The target is the Arf-GAP domain of Caenorhabditis elegans CNT-1: TTAFEQVRRVPGNEVCADCGSPAPKWVSINLGVVLCIECSGAHRSLGVQTSKVRSLCMDSIDNELRDVLLALGNRQVNEIFLAHLPPADSIVPPQINEKSARPAREAWIKAKYVERRFAVAEDTRA

The starting binder is a 117-residue nanobody: QWQLVESGGGLVQAGGSLRLSCTASGFTISTADMGWYRQTAGNEREWVAFIYRRGGIEYADSVKGRFTISRDNAKNTVYLQMNSLKPEDTAVYYCAARDVGYNRQSWGQGTPVTVSS

Predicted structure:
Amino acid sequence: TTAFEQVRRVPGNEVCADCGSPAPKWVSINLGVVLCIECSGAHRSLGVQTSKVRSLCMDSIDNELRDVLLALGNRQVNEIFLAHLPPADSIVPPQINEKSARPAREAWIKAKYVERRFAVAEDTRA
Amino acid sequence: QWQLVESGGGLVQAGGSLRLSCTASGFTISTADMGWYRQTAGNEREWVAFIYRRGGIEYADSVKGRFTISRDNAKNTVYLQMNSLKPEDTAVYYCAARDVGYNRQSWGQGTPVTVSS
């Protein structure tokens, strides 16, 4: 079984971490999330210190990277970054889906990972 | 397959109380964010009360001080205690469950509440 096949089986990796698009083929190797091509493009705008994007299909994945990706995954990462996601009608910016345009994806992804707007703020109190 | 079944709705006089129940099957409610929404005949769906899987609670301004959300993990059930009911609270009340890890949300079929003046 290839590293790509193993990573796809991690809980939550069935769909893009950010928009829910099926069969994602990209990964952020430092966030540990699997992404569709459109959301991977939005992640690139954050800079490599925030999100380093690679292709699961085209890039080789060594055993050490594979083990990190198997230890993380979309479910666990989303449980951290979306721990305090407001009720659906109160989410700002609006949550994206597979049909969302690039500016909406960028706004959501920045709010989620850079601003950490929906993470557990009480666990990070100064 | 997640299923949510609401109960406890009905007709009540203004100033009265009702307790709505939402029993889940196919998942354990402690793994999900749980909430109550309501929808009037004008197709306005609005959030009412919300309890995060980690225990945080939020209420819409229109119900603060009157409604209380709680959960009983042993019975796999979420409650909405509605006190000091007003005619404006008349709606179909829906229970919702959200698992942010799997980007999944499920809805119950709704339980109607009518508050007469």

Residues are numbered sequentially along each chain, without an antibody numbering scheme. All structures and changes in binding described here are predictions, not measurements.

The site centres on a target helix carrying Arg75, Glu79 and Leu82, and the following loop, from His84 to Ile91. The binder's framework residues Tyr37 and Trp47 meet that loop, as do its Phe50 and Tyr52 from CDR2 and Arg98 from CDR3. Binder Arg53, Val100 and Tyr102 reach the helix. Each mutant is compared with the parent sequence, meaning the best design so far.

Q: Binder Gly56, in CDR2, has no steady contact with the target. What does G56I do?

A: The mutant ranks better and becomes the parent sequence. Ile56 only grazes target His84, but binder Glu58 gains a hydrogen bond to that histidine, and binder Tyr37 settles against target Pro87. Replacing flexible glycine with a branched side chain may steady this part of CDR2.

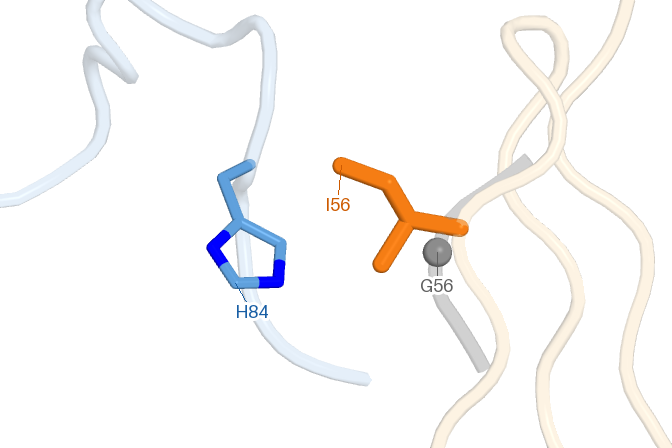
G56I beside target His84, with the old residue in gray, the new one in orange and the target in blue. Throughout, dashed lines are the polar contacts of just the one model drawn; the text goes by what most predictions agree on, which may be fewer bonds.

Q: Binder Arg98 lies against target Leu85 and hydrogen-bonds to the backbone of Leu85 and Pro86. What happens with R98W?

A: Predicted binding is far weaker, and the model finds no reliable placement for the nanobody. Tryptophan probably cannot reproduce the way arginine offers several hydrogen-bond donors at the end of a flexible arm.

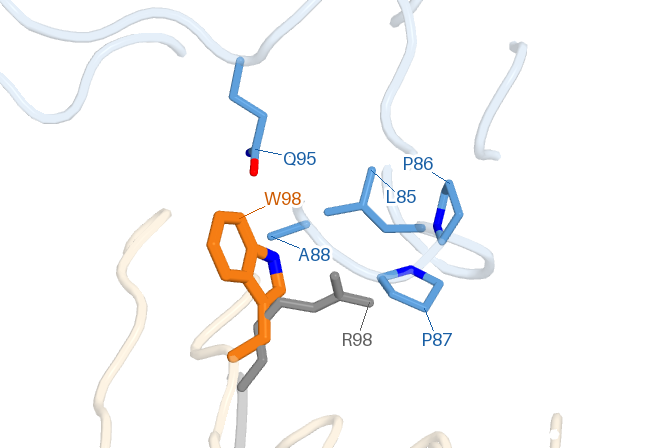
R98W with target Leu85, Pro86, Pro87 and Ala88.

Q: Binder Phe50 touches target Pro87, while binder Tyr52, Arg98 and Val100 gather around target Leu85. How do F50L, Y52L, R98F and V100Q fare together?

A: They rank far worse, with no dependable pose. Much of the grip on the target loop changes at once, so the loss cannot be assigned to one replacement.

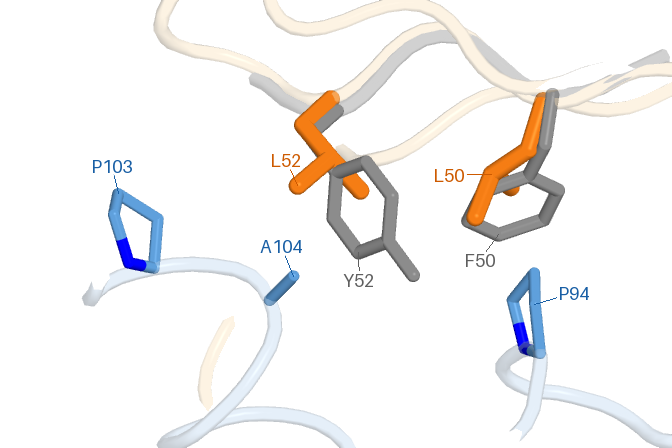
Y52L and F50L, with the old binder overlaid on the new pose, near target Pro94, Pro103 and Ala104.

Q: Binder Val100 rests on target Leu82 and Leu85, and binder Tyr102 on target Pro11, Gly12 and Arg75. The binder's Asn103 and Gln105 make only glancing contacts. What comes of V100W, Y102E, N103Q and Q105L?

A: By the model, this mutant is much less likely to bind, and its position is uncertain. Crowding at binder position 100 or losing the ring at 102 could each contribute.

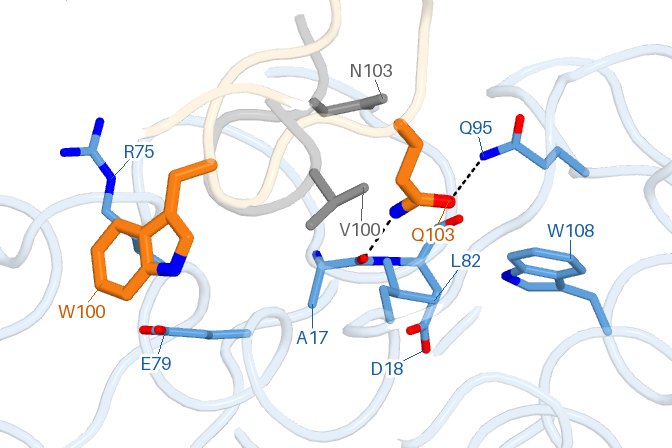
N103Q and V100W among target residues including Asp18, Glu79 and Leu82.

Q: Binder Gly101 skims target Gly12 and the helix at Asn74, Arg75, Asn78 and Glu79. What is the effect of G101N?

A: It ranks worse. Asn101 leans on target Arg75, and binder Arg54 gains a salt bridge to target Glu79. However, binder Tyr102 leaves target Gly12, and binder Trp47 loses its hydrogen bond to target Ser90. A side chain this near the helix may nudge the whole nanobody aside.

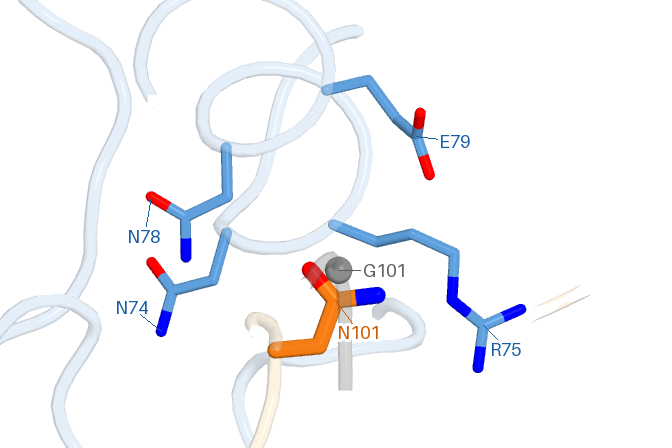
G101N with target Asn74, Arg75, Asn78 and Glu79.

Q: What if V100A trims the binder valine that touches target Leu82 and Leu85?

A: Predicted binding becomes much weaker. Ala100 keeps target Leu82 and makes a backbone hydrogen bond to target Asn78, but no longer reaches Leu85. Binder Arg53 also loses its salt bridge to target Glu79. New hydrogen bonds apparently do not make up for poorer coverage of the two leucines.

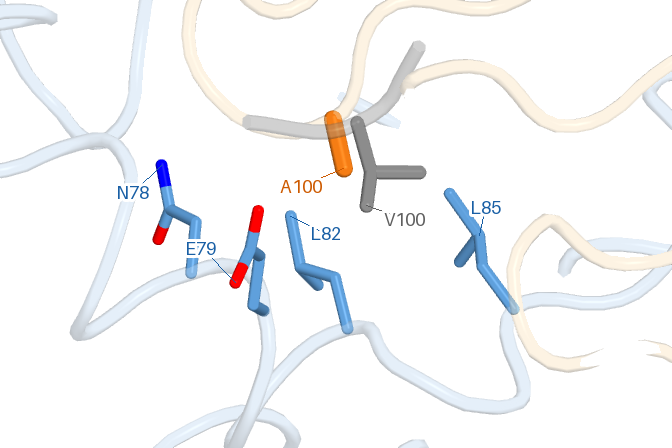
V100A with target Asn78, Glu79, Leu82 and Leu85.

Q: R98T puts a short polar residue where the binder's arginine bonds to the backbone of target Leu85 and Pro86. How does it rank?

A: Far worse than the parent sequence. Thr98 scarcely reaches target Leu85, and binder Tyr52 loses its own bond to that residue's backbone. With threonine and tryptophan both faring badly, the position seems to need reach and suitably placed donors together.

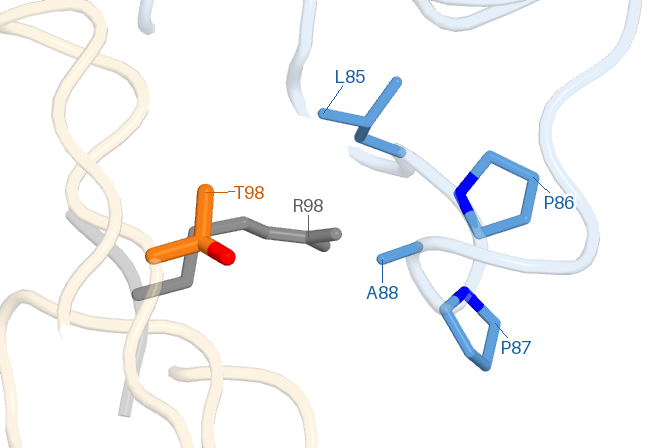
R98T with target Leu85, Pro86, Pro87 and Ala88.

Q: Target Glu79 forms a salt bridge with binder Arg53, brushes binder Arg54 and sits near the like charge of binder Asp99. Binder Tyr102 covers target Pro11, Gly12 and Arg75. What do R53H, R54Y, D99A and Y102E do?

A: The model rates binding as far less likely and settles on no trustworthy pose. Any relief from removing the aspartate may be outweighed by giving up the salt bridge and the tyrosine ring.

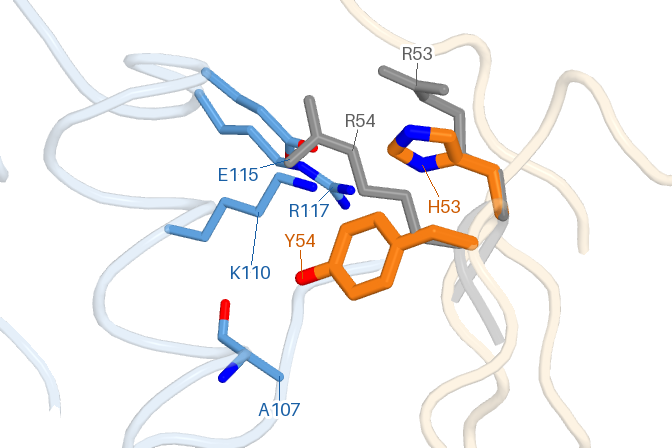
R54Y and R53H, with the old binder overlaid on the new pose, near target Lys110, Glu115 and Arg117.

Q: Binder Phe50, Tyr52 and Arg98 line the target loop from His84 to Pro87, and binder Arg53 pairs with target Glu79. What about F50M, Y52S, R53N and R98V?

A: This combination ranks far worse and cannot be placed with confidence. Stripping out both rings and both positive charges plausibly loosens the hold on loop and helix alike.

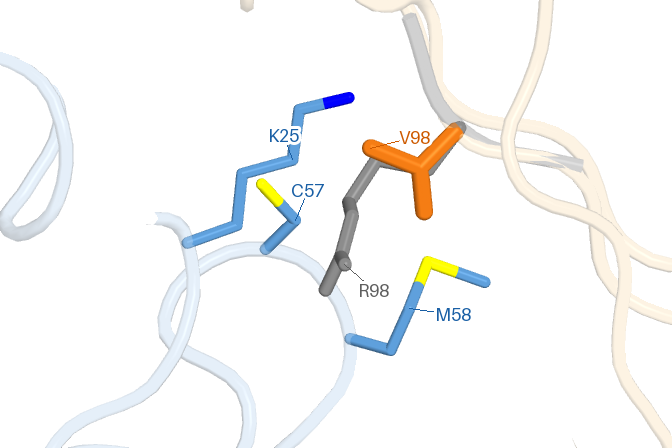
R98V, with the old binder overlaid on the new pose, near target Lys25, Cys57 and Met58.

Q: Binder Ile29 has no steady target contact. The binder's Arg54 lightly touches target Glu79, its Asn103 target Gly20 and Gln95, and its Gln105 target Ala88. What follows from I29V, R54G, N103L and Q105D?

A: The mutant ranks slightly better, and all four replacements enter the parent sequence. Leu103 rests against target Asp18, while the other three make no lasting contact. Binder Arg53 and Val100 gain contacts with target Glu79, though binder Glu58 loses its bond to target His84. The small gain cannot be credited to any one replacement.

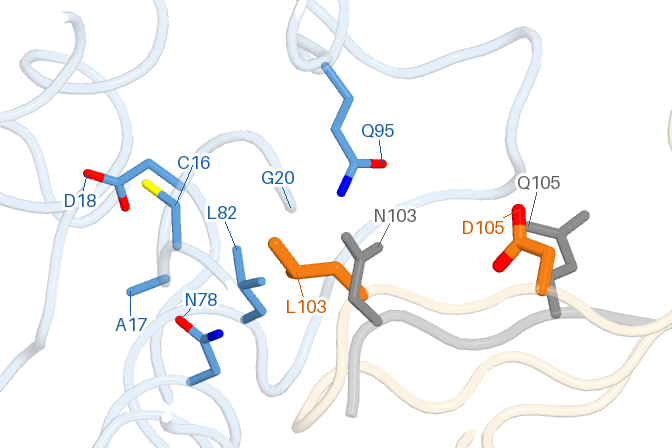
N103L and Q105D with target residues including Asp18, Gly20 and Gln95.

Q: Binder Val100 now lies against target Glu79 and Leu82. How does V100P compare?

A: Predicted binding is far weaker. Pro100 still touches target Leu82, but binder Trp47 loses its contacts with target Asp89 and Ser90. Proline restricts the backbone and, like alanine, lacks valine's fork, so it may change how the nanobody sits.

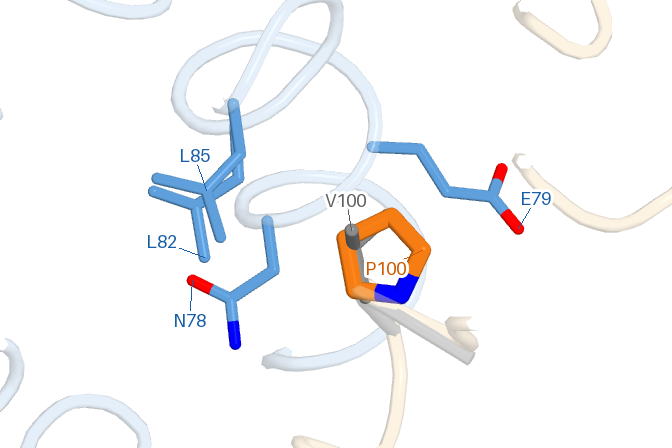
V100P with target Asn78, Glu79, Leu82 and Leu85.

Q: Binder Arg98 still bonds to the backbone of target Leu85 and Pro86. What does R98W do in the updated parent sequence?

A: It again ranks far worse, without a credible pose. The intervening replacements do not appear to lessen the need for arginine's hydrogen bonds.

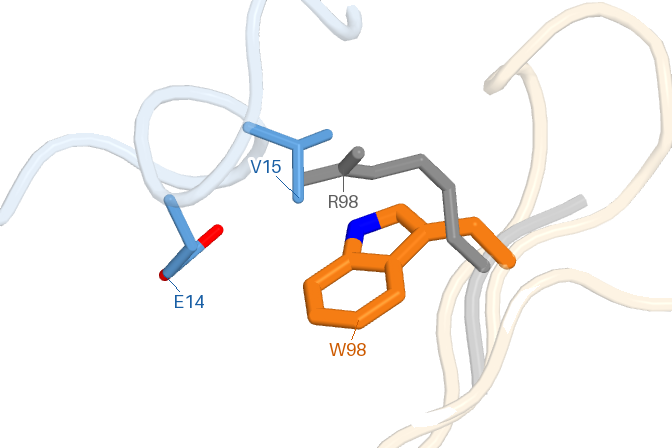
R98W, with the old binder overlaid on the new pose, near target Glu14 and Val15.

Q: Binder Ala32, in CDR1, makes no steady contact with the target. What happens with A32V?

A: Predicted binding is stronger, and A32V joins the parent sequence. Val32 has no steady contact either, but binder Val100 shifts from target Glu79 back to Leu85, and binder Arg53 lies closer against Glu79. The larger side chain may support the binding loops from within, though the contacts do not establish this.

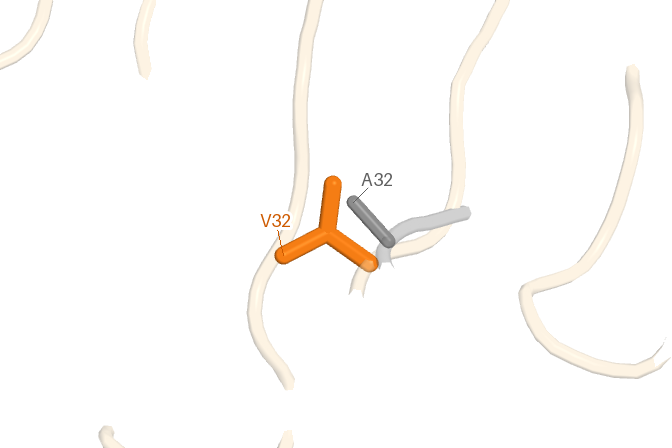
A32V, with no target residue close enough to draw.

Q: Binder Phe50 touches target Pro87, and binder Gly101 skims the helix. Target His84 is grazed by binder Ile56 and is once more hydrogen-bonded to binder Glu58. How do F50R, I56Q, E58F and G101K fare?

A: Binding is much less likely by the model, which gives no reliable arrangement. Long, charged side chains may fit poorly against the proline and the helix, but their separate effects are unknown.

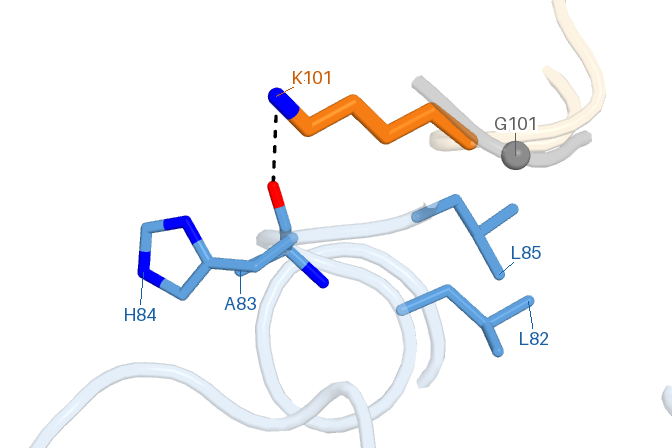
G101K, with the old binder overlaid on the new pose, near target Leu82, Ala83, His84 and Leu85.

Q: What does R98F do alone, replacing the binder arginine that bonds to target Leu85 and Pro86?

A: The mutant ranks far worse, and its pose is unresolved. Phenylalanine could in principle lie against a leucine, but its ring cannot donate hydrogen bonds to backbone carbonyls, which is the likely shortfall.

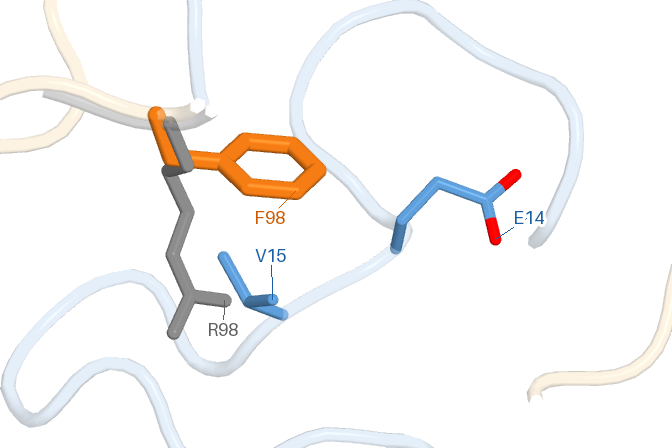
R98F, with the old binder overlaid on the new pose, near target Glu14 and Val15.

Q: Binder Tyr52 covers target His84 and Leu85 and hydrogen-bonds to the latter's backbone. What is the result of Y52L alone?

A: Much weaker predicted binding. Leu52 retains only target His84, and binder Tyr37 loses its hold on target Pro87 and Ala88. Tyrosine's length and hydroxyl probably help align the target loop for the rest of the binder.

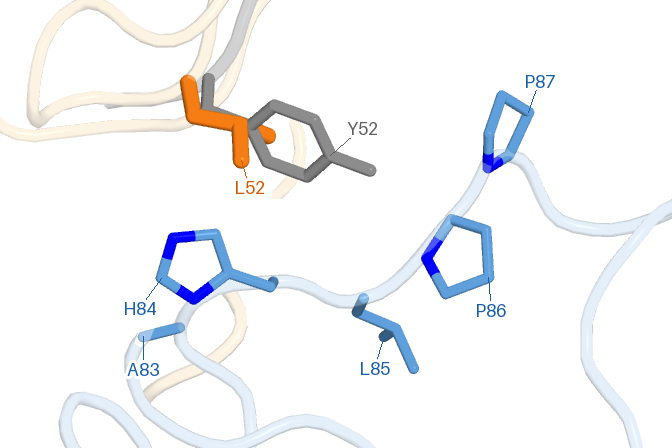
Y52L with the target stretch from Ala83 to Pro87.

Q: Binder Leu103 now loosely touches the target's Cys16 to Gly20 stretch, plus its Asn78, Leu82 and Gln95. What does L103I change?

A: It ranks worse. Ile103 presses on target Ala17 and Gly20, but binder Arg53 loses its salt bridge and binder Val100 slips off target Leu85, despite new hydrogen bonds to the helix. Branching nearer the backbone may pull CDR3 away from more useful contacts.

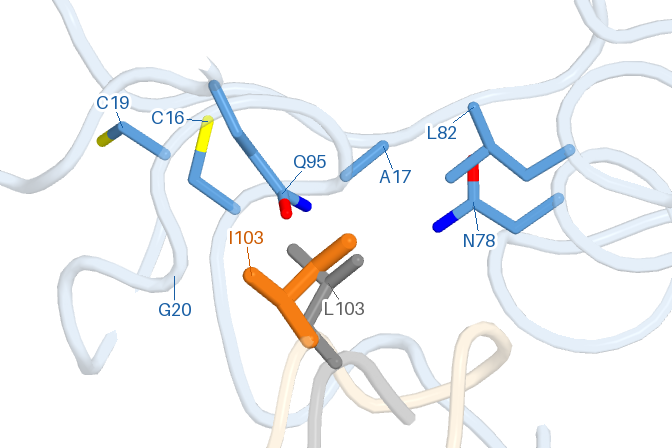
L103I with target residues including Ala17, Gly20 and Leu82.

Q: Binder Ile56 and Leu103 touch the target lightly, binder Asp105 has no steady contact, and binder Arg98 bonds to the target loop's backbone. What about I56R, R98H, L103G and D105K?

A: The model finds this mutant far less likely to bind and cannot place it reliably. Losing Arg98 fits the earlier pattern, although the other replacements may share the blame.

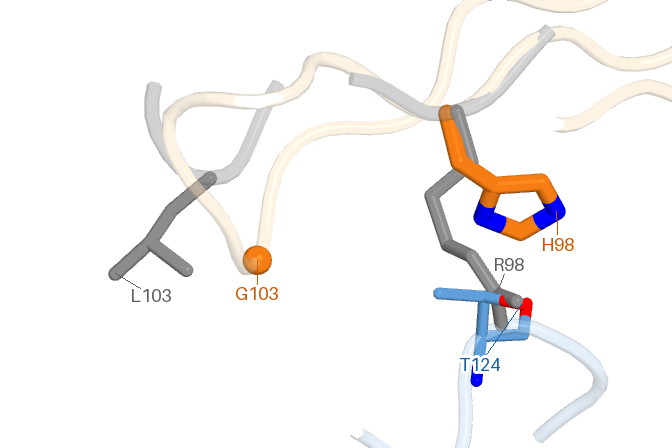
R98H and L103G, with the old binder overlaid on the new pose, near target Thr124.

The best design carries I29V, A32V, R54G, G56I, N103L and Q105D. It ranks far better than the start, and its interface is predicted with confidence.

Its sequence is: QWQLVESGGGLVQAGGSLRLSCTASGFTVSTVDMGWYRQTAGNEREWVAFIYRGGIIEYADSVKGRFTISRDNAKNTVYLQMNSLKPEDTAVYYCAARDVGYLRDSWGQGTPVTVSS

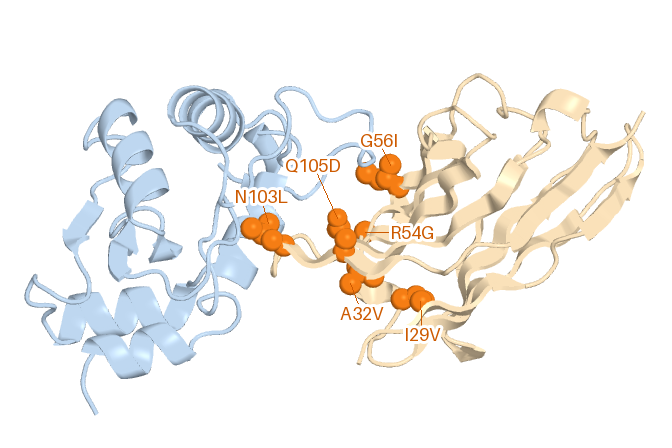
The final complex, with the target in pale blue, the binder in pale orange and side chains that differ from the start as orange spheres.

The predictions favor a binder that grips the backbone of the target loop and covers the hydrophobic side chains around it. The clearest preferences in the binder are arginine at 98, to bond to target Leu85 and Pro86; tyrosine at 52, for a ring and a hydroxyl at target His84 and Leu85; and compact, branched valine at 100, to span target Leu82 and Leu85.

Around that core, the binder's aromatic Tyr37, Trp47 and Phe50 enclose target Pro87, its Arg53 pairs with target Glu79, and its Tyr102 covers target Pro11, Gly12 and Arg75. None of these is replaced alone, so their individual importance is less certain.

The modelled gains come from the margins, most clearly from branched hydrophobic residues at binder positions 32 and 56 that hardly meet the target. Glycine is preferred over asparagine at binder position 101, and leucine over isoleucine at 103. The predictions argue against aromatic or short residues at 98, leucine at 52, alanine or proline at 100, and replacing several core contacts at once.